Questions and answers on a helical minibinder for a response regulator

How does a small protein hold a surface that is partly oily and partly acidic? The target is a response regulator from Alphaproteobacteria, a member of a family of bacterial signalling proteins; the sequence may cover one domain of it. The site combines small and branched nonpolar side chains, several acids, and stretches of backbone that can still form hydrogen bonds. Nonpolar side chains suit the first, positive charge the second, and well-placed polar groups the third. The binder is a 63-residue minibinder built mostly of helices. Structures and outcomes alike are computed by a model that judges predicted interfaces; nothing here has been measured.

Target sequence: MKFYLVDDDSNFVDVMTVLLEAAGHTVFADIAALPAISRIITKRPDCIITDMMMSEMNGLELCAELRTRDELKRAVIIMVSAKIDAHWHGRAKEAGADGYIEKPLNVETFVADVEKIIAGASRDGSDTPAAPEPSLPGRR

Starting binder sequence: PSAAALRRLRRRMYANPILMGVMEEIRRELDANPGLSEADKRRIMRRRYPAVFAIVYPEEAAQ

Structure prediction before any mutation:
């Protein structure tokens, strides 16, 4: 898959890049949100991973901006942050994020957590419950 | 990814203080057991830390 990373800490960008590329993904990155917008629209990534707390334009503002773009309506957006309480998880969801990963990153689970969020996102308009396809025994 | 691609990522890991800190902590944990050979440590790392293992041992991970 194609990823676009936005985080003003180049060390975290590099951590995520190494982990995702080692798993066979393609990765693009920026260290600032505002210049990233046109590049993200041009690259059409499958997933955008953004830090929440950035100067000038934060990740909540970036997520909301990207969600106004029809070109990116199928893109999964994941927020990454050291903020751990339910308030910030709720803010991310309201801005249009599909998932939230807490810092510090767990090197062993990060890629799996990202892939799980992507698999669970209903970007094709399907909201498949854990239950049925229509037929007996009534499961999908 | 290829072994060559994984070797490039290993060099990036060694240059990154966050990833090096993770790798050093794993190494310290393994070295705290004096009965383990280096081959034993690689085997345990492969089982318990597969993401780090793939980068540290690119030839073994690429097979």
């Amino acid at each position: 898959m194609k990823f676009y990373l936005v985080d003003d800490d180049s060390n975290f960008v590099d951590v995520m890049t190494v982990l995702l590329e080692a798993a066979g993904h393609t990765v693009f990155a920026d260290i600032a949100a505002l210049p990233a917008i046109s590049r993200i629209i041009t690259k059409r990534p499958d997933c955008i991973i953004t830090d929440m707390m950035m100067s000038e334009m934060n990740g909540l503002e970036l997520c909301a901006e990207l969600r106004t773009r029809d070109e990116l309506k199928r893109a999964v957006i994941i927020m990454v942050s050291a903020k751990i309480d339910a308030h910030w998880h709720g803010r991310a969801k309201e801005a249009g994020a599909d998932g939230y990963i807490e810092k510090p990153l767990n090197v062993e689970t990060f890629v799996a957590d990202v892939e799980k969020i992507i698999a669970g996102a209903s970007r094709d308009g399907s909201d498949t419950p854990a239950a049925p396809e229509p037929s007996l025994p009534g499961r999908r | 990814p290829s072994a060559a691609a994984l070797r490039r990522l290993r060099r990036r890991m060694y240059a990154n203080p966050i990833l090096m800190g993770v790798m050093e902590e794993i190494r310290r944990e393994l070295d705290a057991n004096p009965g383990l050979s280096e081959a034993d440590k690689r085997r345990i790392m492969r089982r318990r830390y597969p993401a780090v293992f793939a980068i540290v041992y690119p030839e073994e991970a690429a097979q």

In the starting model, the binder's P1, L6, L9 and I55 gather around the target's A22. R12 pairs with the acids D14 and E21, and N16 hydrogen-bonds to D14 and the backbone of N11. P17, I18, L19 and V22 cover a nonpolar stretch from N11 to V18, and V107. Y49, A51 and V52 meet E108. This is the first template. Each candidate below is made from the template of the moment and compared with it.

1. Would the L6E candidate outcompete the template for the target?
Result: No, it is predicted to lose by a wide margin, and the template stays. L6, on helix 1, rests against the target's A22. With E6 the model finds no placement it trusts. A likely reason is that a charged carboxylate is a poor partner for alanine's small nonpolar side chain.

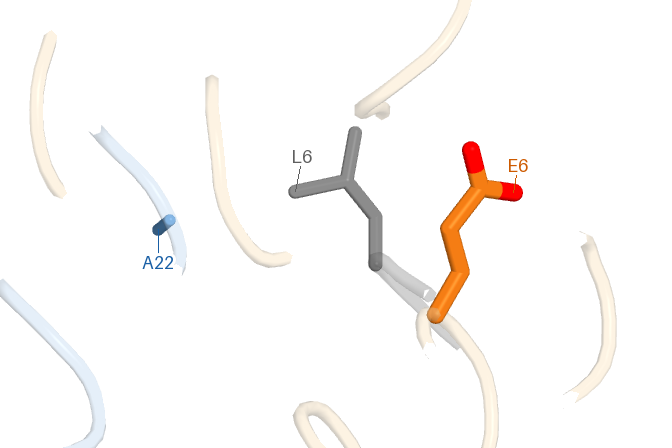
Close-up of L6E beside the target's A22, with the old side chain in gray, the new one in orange and target residues in blue. Dashes in these pictures mark polar contacts in a single prediction; a bond that most other predictions lack is treated as absent in the text.

2. After the L19V/R48K substitution, does binding to the target go down?
Result: Yes, a large drop is predicted, and the template is unchanged. L19, on helix 2, sits against the target's V15 and V18, while R48, on helix 3, only grazes E108. Neither replacement appears in a reliable pose. Valine is smaller than leucine and may fill the space less well, but the pair was changed together, so the blame cannot be assigned.

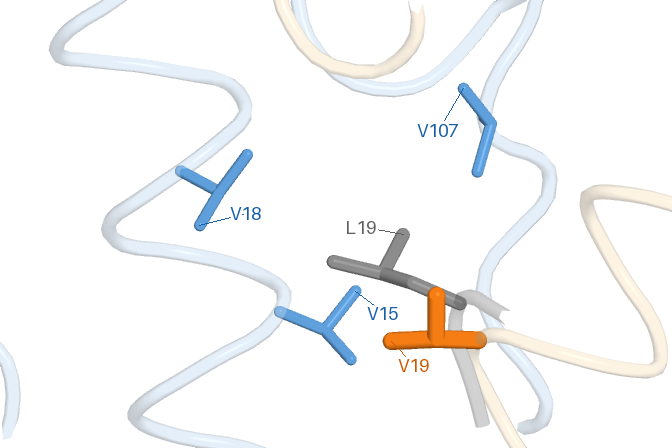
Close-up of L19V with the target's V15, V18 and V107.

3. If P1N/N16R/A51I were dropped from the panel, would a better binder be missed?
Result: No, drop it; the predicted decline is large and the template stands. P1 touches the target's A22 and G24, N16 hydrogen-bonds to D14 and the backbone of N11, and A51 meets E108 through its own backbone and by packing. All of these contacts are in doubt once the pose dissolves. Arginine is much larger than asparagine and may not fit the same role, though three simultaneous changes hide the culprit.

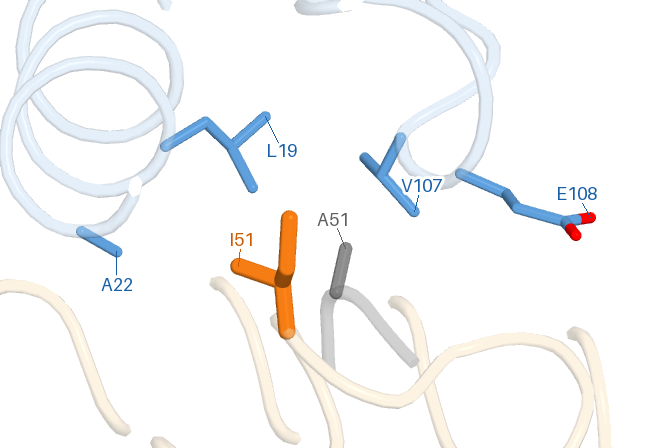
Close-up of A51I with the target's L19, A22, V107 and E108.

4. Gain, loss or no change from P17T?
Result: Loss, predicted to be large; the template is kept. P17 lies at the start of helix 2, against the target's N11. Threonine there leaves the model without a dependable pose. As this is the only substitution, the effect belongs to position 17. Proline's rigid ring, which threonine lacks, may help set the helix in place.

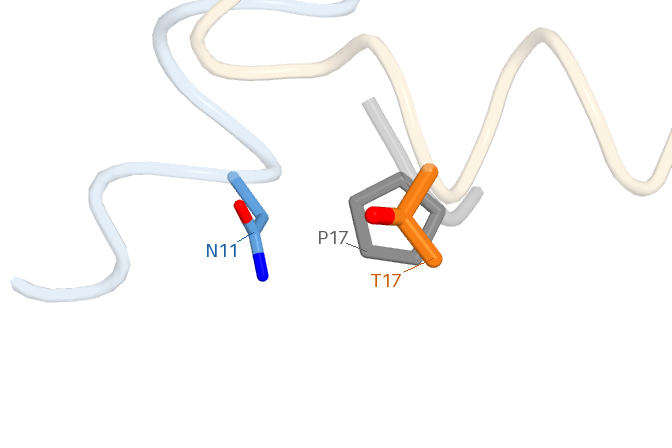
Close-up of P17T near the target's N11, with the variant laid onto the earlier design's pose.

5. Would ordering A51T give a better binder than the template?
Result: Yes, a better binder is predicted, and A51T joins the template. A51, on helix 4, already offers a backbone hydrogen bond to the target's E108 and packs on it. T51 keeps both and adds another hydrogen bond to E108. Elsewhere, the binder's I18 loses its contact with F12. Threonine's hydroxyl, absent from alanine, probably supplies the extra bond and outweighs that loss.

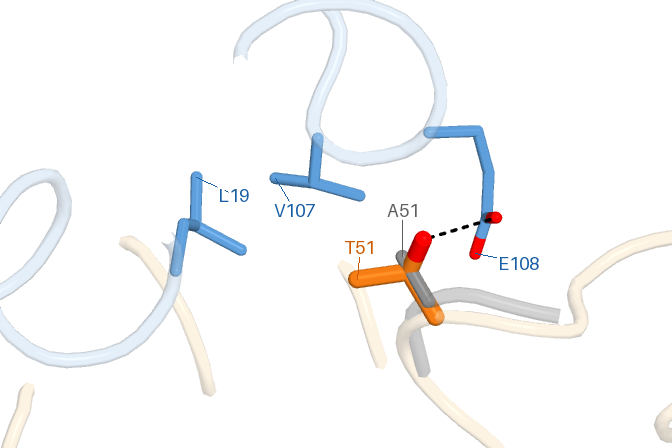
Close-up of A51T with the target's L19, V107 and E108.

6. Should L6F/P50V be expected to boost binding?
Result: No, expect a steep decline by the model's reckoning; the template with T51 remains. L6 covers the target's A22, and P50, on helix 4, makes only a slight contact with E108. Neither new side chain is placed with confidence. Phenylalanine is nonpolar like leucine but bulkier, so size may be the difficulty at position 6. The accompanying change at P50 keeps that uncertain.

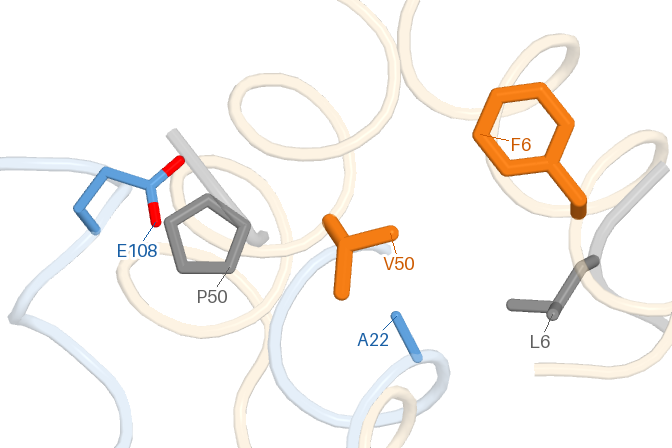
Close-up of L6F and P50V with the target's A22 and E108, the variant laid onto the earlier design's pose.

7. Would the R12L/P17G candidate outcompete the template?
Result: No, it is predicted to fall far behind, and the template holds. R12, on helix 1, forms salt bridges with the target's D14 and E21 and also lies against V18; P17 touches N11. With both replaced, no trustworthy pose remains. Leucine cannot answer two acids with a positive charge, which may be part of the cost, but glycine at 17 could matter as much.

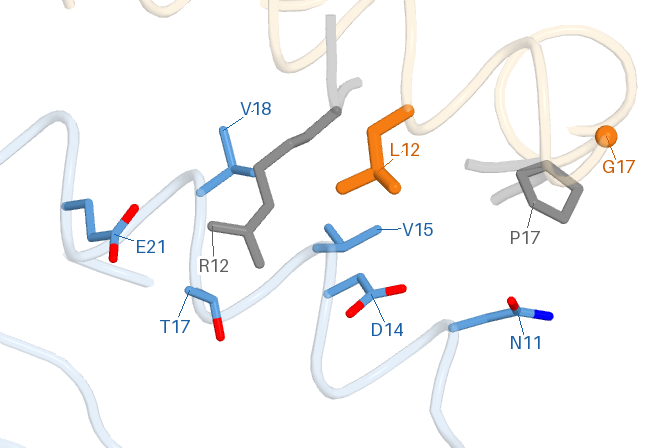
Close-up of R12L and P17G with the target's N11, D14, V15, T17, V18 and E21.

8. After the P17V/Y49T substitution, does binding go down?
Result: Yes, it is expected to go down sharply; the template is not replaced. P17 rests on the target's N11, and Y49, in a loop, packs on E108. The model loses its hold on both contacts. Threonine is much smaller than tyrosine and has no ring to lay against E108, one possible reason. Valine at 17 is an equally open suspect.

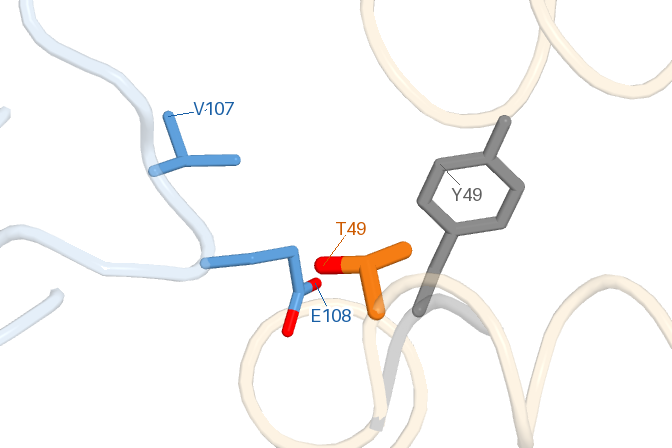
Close-up of Y49T with the target's V107 and E108, the variant laid onto the earlier design's pose.

9. If N16M/T51A were left off the panel, would a better binder be missed?
Result: No, leave it off; a large decline is predicted and the template stays. T51A removes the side chain that came with the extra hydrogen bond to E108, and N16M replaces the residue that hydrogen-bonds to the backbone of the target's N11. No reliable pose survives. Since A51 had a clear pose in the starting design, N16M is the likelier cause of that failure: methionine's side chain is a poor substitute for asparagine's hydrogen-bonding amide.

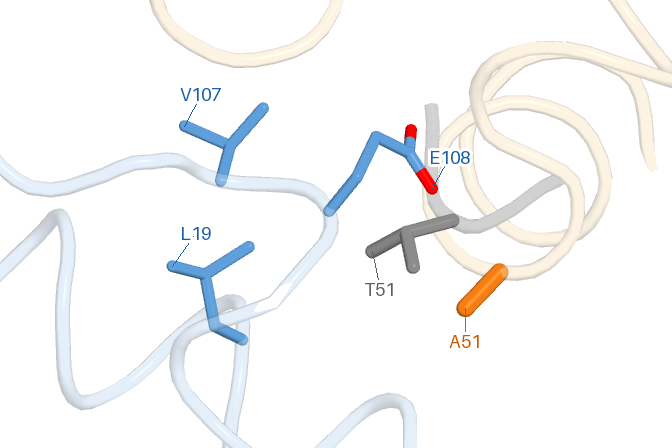
Close-up of T51A with the target's L19, V107 and E108, the variant laid onto the earlier design's pose.

10. Gain, loss or no change from P1L/L6F/R12V?
Result: Loss, and a large one in the model's view; the template is retained. P1 meets the target's A22 and G24, L6 meets A22, and R12 pairs with D14 and E21 while touching V18. None of the three new residues is confidently placed. Valine gives up arginine's charge beside two acids, a plausible penalty, yet the three changes cannot be separated.

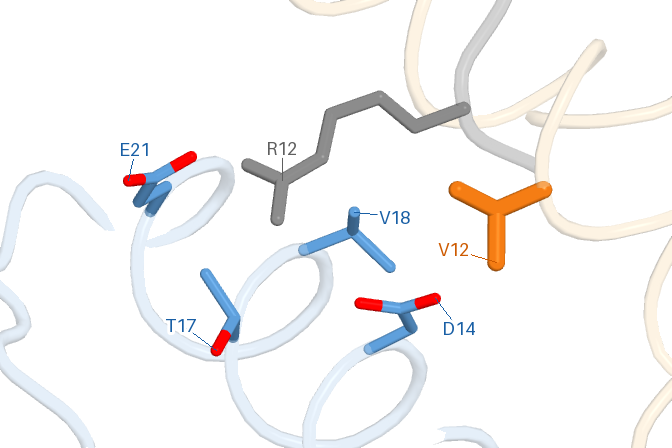
Close-up of R12V with the target's D14, T17, V18 and E21.

11. Would ordering L6R give a better binder than the template?
Result: No, a worse binder is predicted, though the setback is less severe than a collapse; the template is unchanged. L6 packs against the target's A22. R6 still has a modelled pose but scarcely meets that alanine. The long, charged side chain probably makes a weaker nonpolar contact than leucine does.

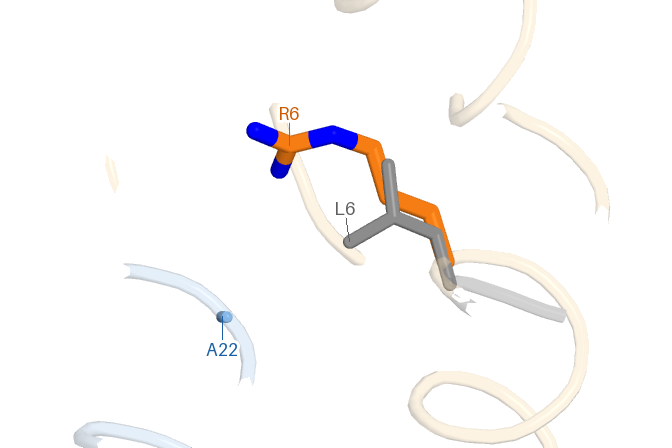
Close-up of L6R beside the target's A22.

12. Should L6K/R48V be expected to boost binding?
Result: No, a large decline is predicted, and the template carries on. L6 covers the target's A22. R48 now lies near the target's R140, an unfavourable pairing of like charges, so removing it might sound helpful. Even so, the pair has no believable pose. Lysine's charge is a poor match for A22 and may be the cause, but the two changes are not separated.

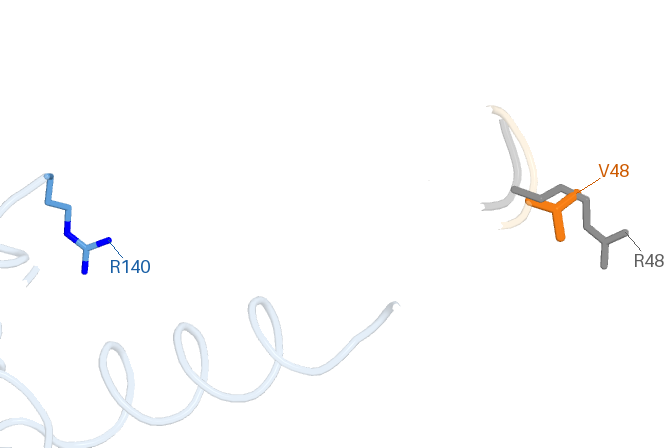
Close-up of R48V with the target's R140.

13. Would the L6I/L19I candidate outcompete the template?
Result: No, it is predicted to lose heavily, and the template stays. L6 sits on the target's A22, and L19 on V15 and V18. Both isoleucines lack a dependable placement. Isoleucine is about as nonpolar as leucine but branches differently, so shape rather than polarity may be at fault. Which of the two positions matters more is unknown.

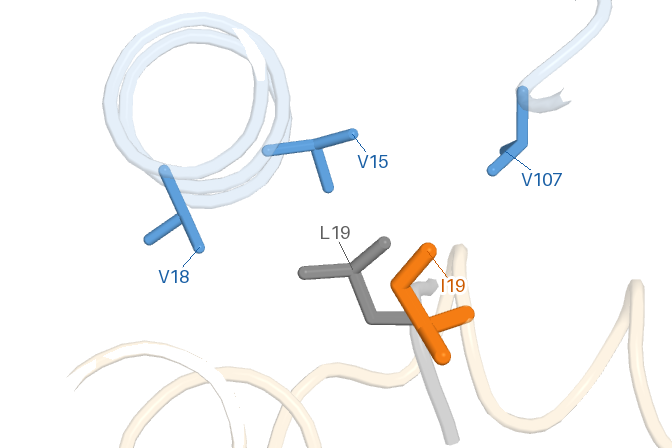
Close-up of L19I with the target's V15, V18 and V107.

14. After the M13F/N33M substitution, does binding go down?
Result: No, it is predicted to go up instead, and both changes enter the template. M13, on helix 1, and N33, in a loop, have no lasting contact with the target, and neither do F13 and M33. The contacts therefore do not explain the gain. An effect on the binder's own folding or packing is possible, but it is only a guess, and the two changes share the credit.

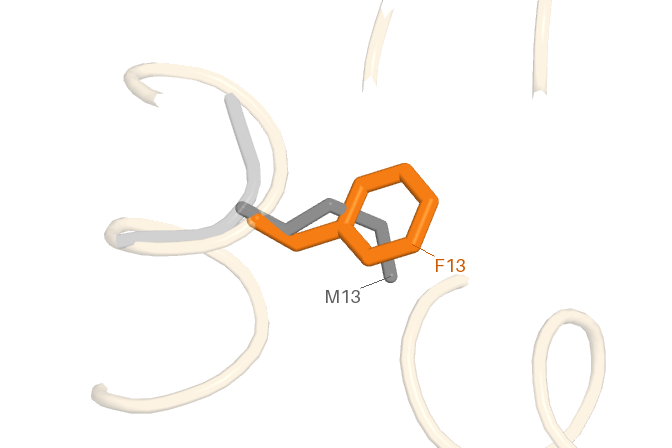
Close-up of M13F, with no target residue close enough to be drawn.

15. If P17E/Y49H were dropped from the panel, would a better binder be missed?
Result: No, drop it; binding is predicted to decline, and the template remains. P17 packs on the target's N11 and Y49 on E108. E17 and H49 each keep only a faint touch, although the binder's P50 gains a contact with E108. Histidine's smaller ring may cover E108 less fully than tyrosine's, but the loss could come from either position.

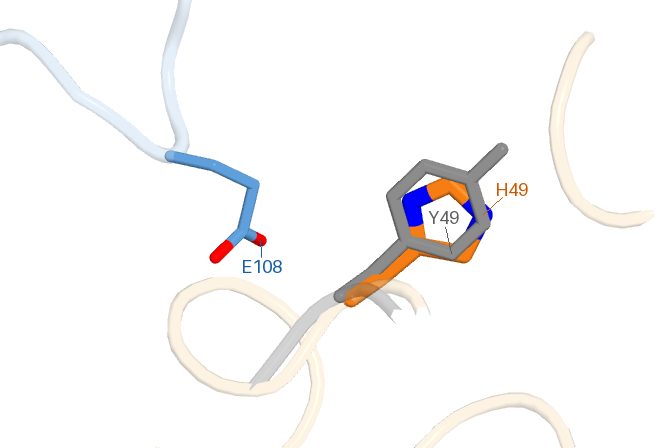
Close-up of Y49H beside the target's E108.

16. Gain, loss or no change from A3L/A5T/M20R?
Result: Gain, as predicted, and all three join the template. A3 and A5 lie on helix 1 and M20 on helix 2. None has a steady target contact before or after the change, so the interface offers no direct explanation. Arginine does add positive charge to a binder facing an acidic site, which might help at a distance, but no single change can claim the improvement.

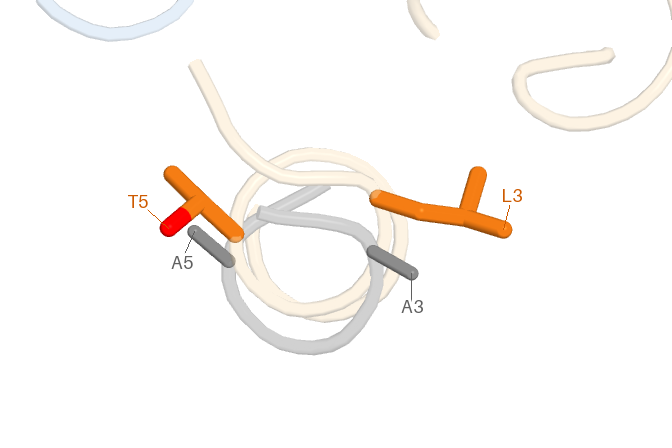
Close-up of A3L and A5T, with no target residue close enough to be drawn.

17. Would ordering V52Y give a better binder than the template?
Result: No, a much worse binder is predicted, and the template is kept. V52, on helix 4, makes a backbone hydrogen bond to the target's E108. Y52 keeps that bond, and the neighbouring T51 even gains a contact with V107. The listed contacts thus fail to explain the drop. Tyrosine's far greater bulk may be hard to accommodate here.

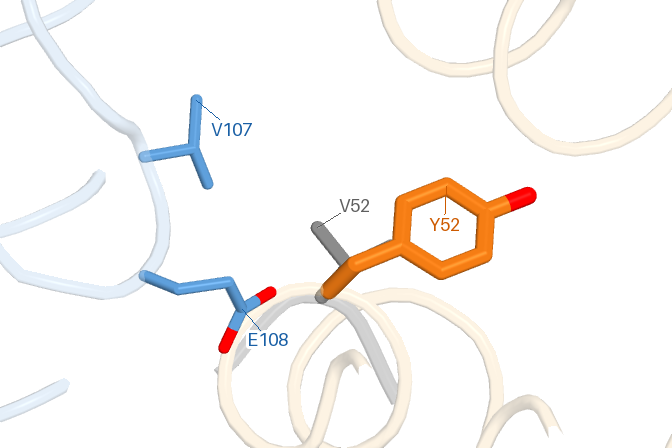
Close-up of V52Y with the target's V107 and E108.

18. Should L6V/P17H be expected to boost binding?
Result: No, expect a large decline according to the model; the template stands. L6 packs on the target's A22 and P17 on N11. Neither V6 nor H17 is confidently placed. Valine is shorter than leucine and may reach A22 less well, while histidine lacks proline's rigid ring. Either could be responsible.

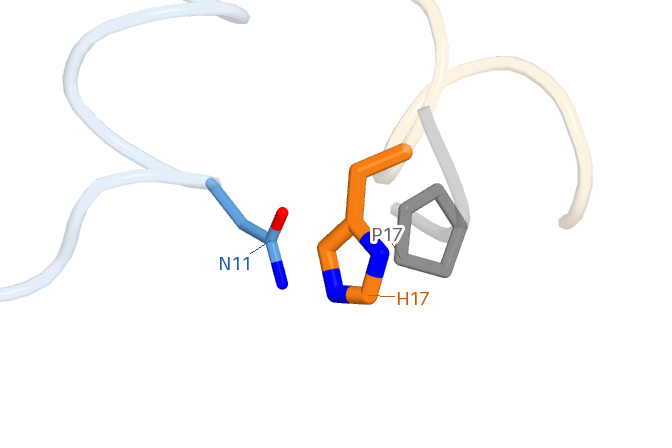
Close-up of P17H near the target's N11, the variant laid onto the earlier design's pose.

The overall best is the template left standing after the last candidate. It carries A3L, A5T, M13F, M20R, N33M and A51T, and is predicted to be far better than the starting design, with a confident interface.

Final binder sequence: PSLATLRRLRRRFYANPILRGVMEEIRRELDAMPGLSEADKRRIMRRRYPTVFAIVYPEEAAQ

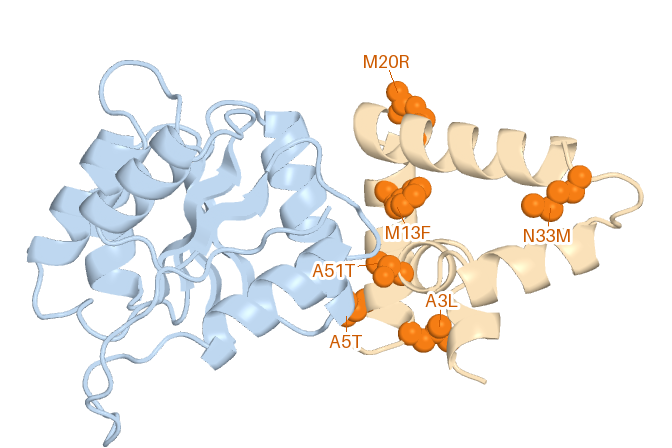
The whole final complex, with the target in pale blue, the binder in pale orange and the side chains that differ from the start as orange spheres.

What does this target want from a binder? Around its A22, the predictions favor leucine at position 6. Glutamate and arginine each lose there on their own; phenylalanine, lysine, isoleucine and valine lose only in company, so their own effects are less certain. L9 and I55 also cover A22 but were never varied.

Near the acids D14 and E21, the predictions favor keeping R12, whose replacements were nonpolar and always came with other changes. In the final model R8 also pairs with E21. N16 is best kept for its hydrogen bond to the backbone of N11, and methionine looks like a poor substitute.

At position 17 proline is favored: threonine fails alone, and every other replacement fails alongside a second change. Leucine at 19 suits V15 and V18, though valine and isoleucine were tried only in combinations. I18 and V22 add nonpolar contacts and remain untested.

At E108, threonine at 51 is the clearest contact-based gain, adding a hydrogen bond to those of the backbone. Tyrosine at 49 seems worth keeping, with the doubt that its replacements never came alone. Tyrosine at 52 is best avoided.

Finally, residues away from the interface can matter. Two sets of such changes are predicted to help for reasons the contacts do not show, so they are better treated as sets than as rules about single residues.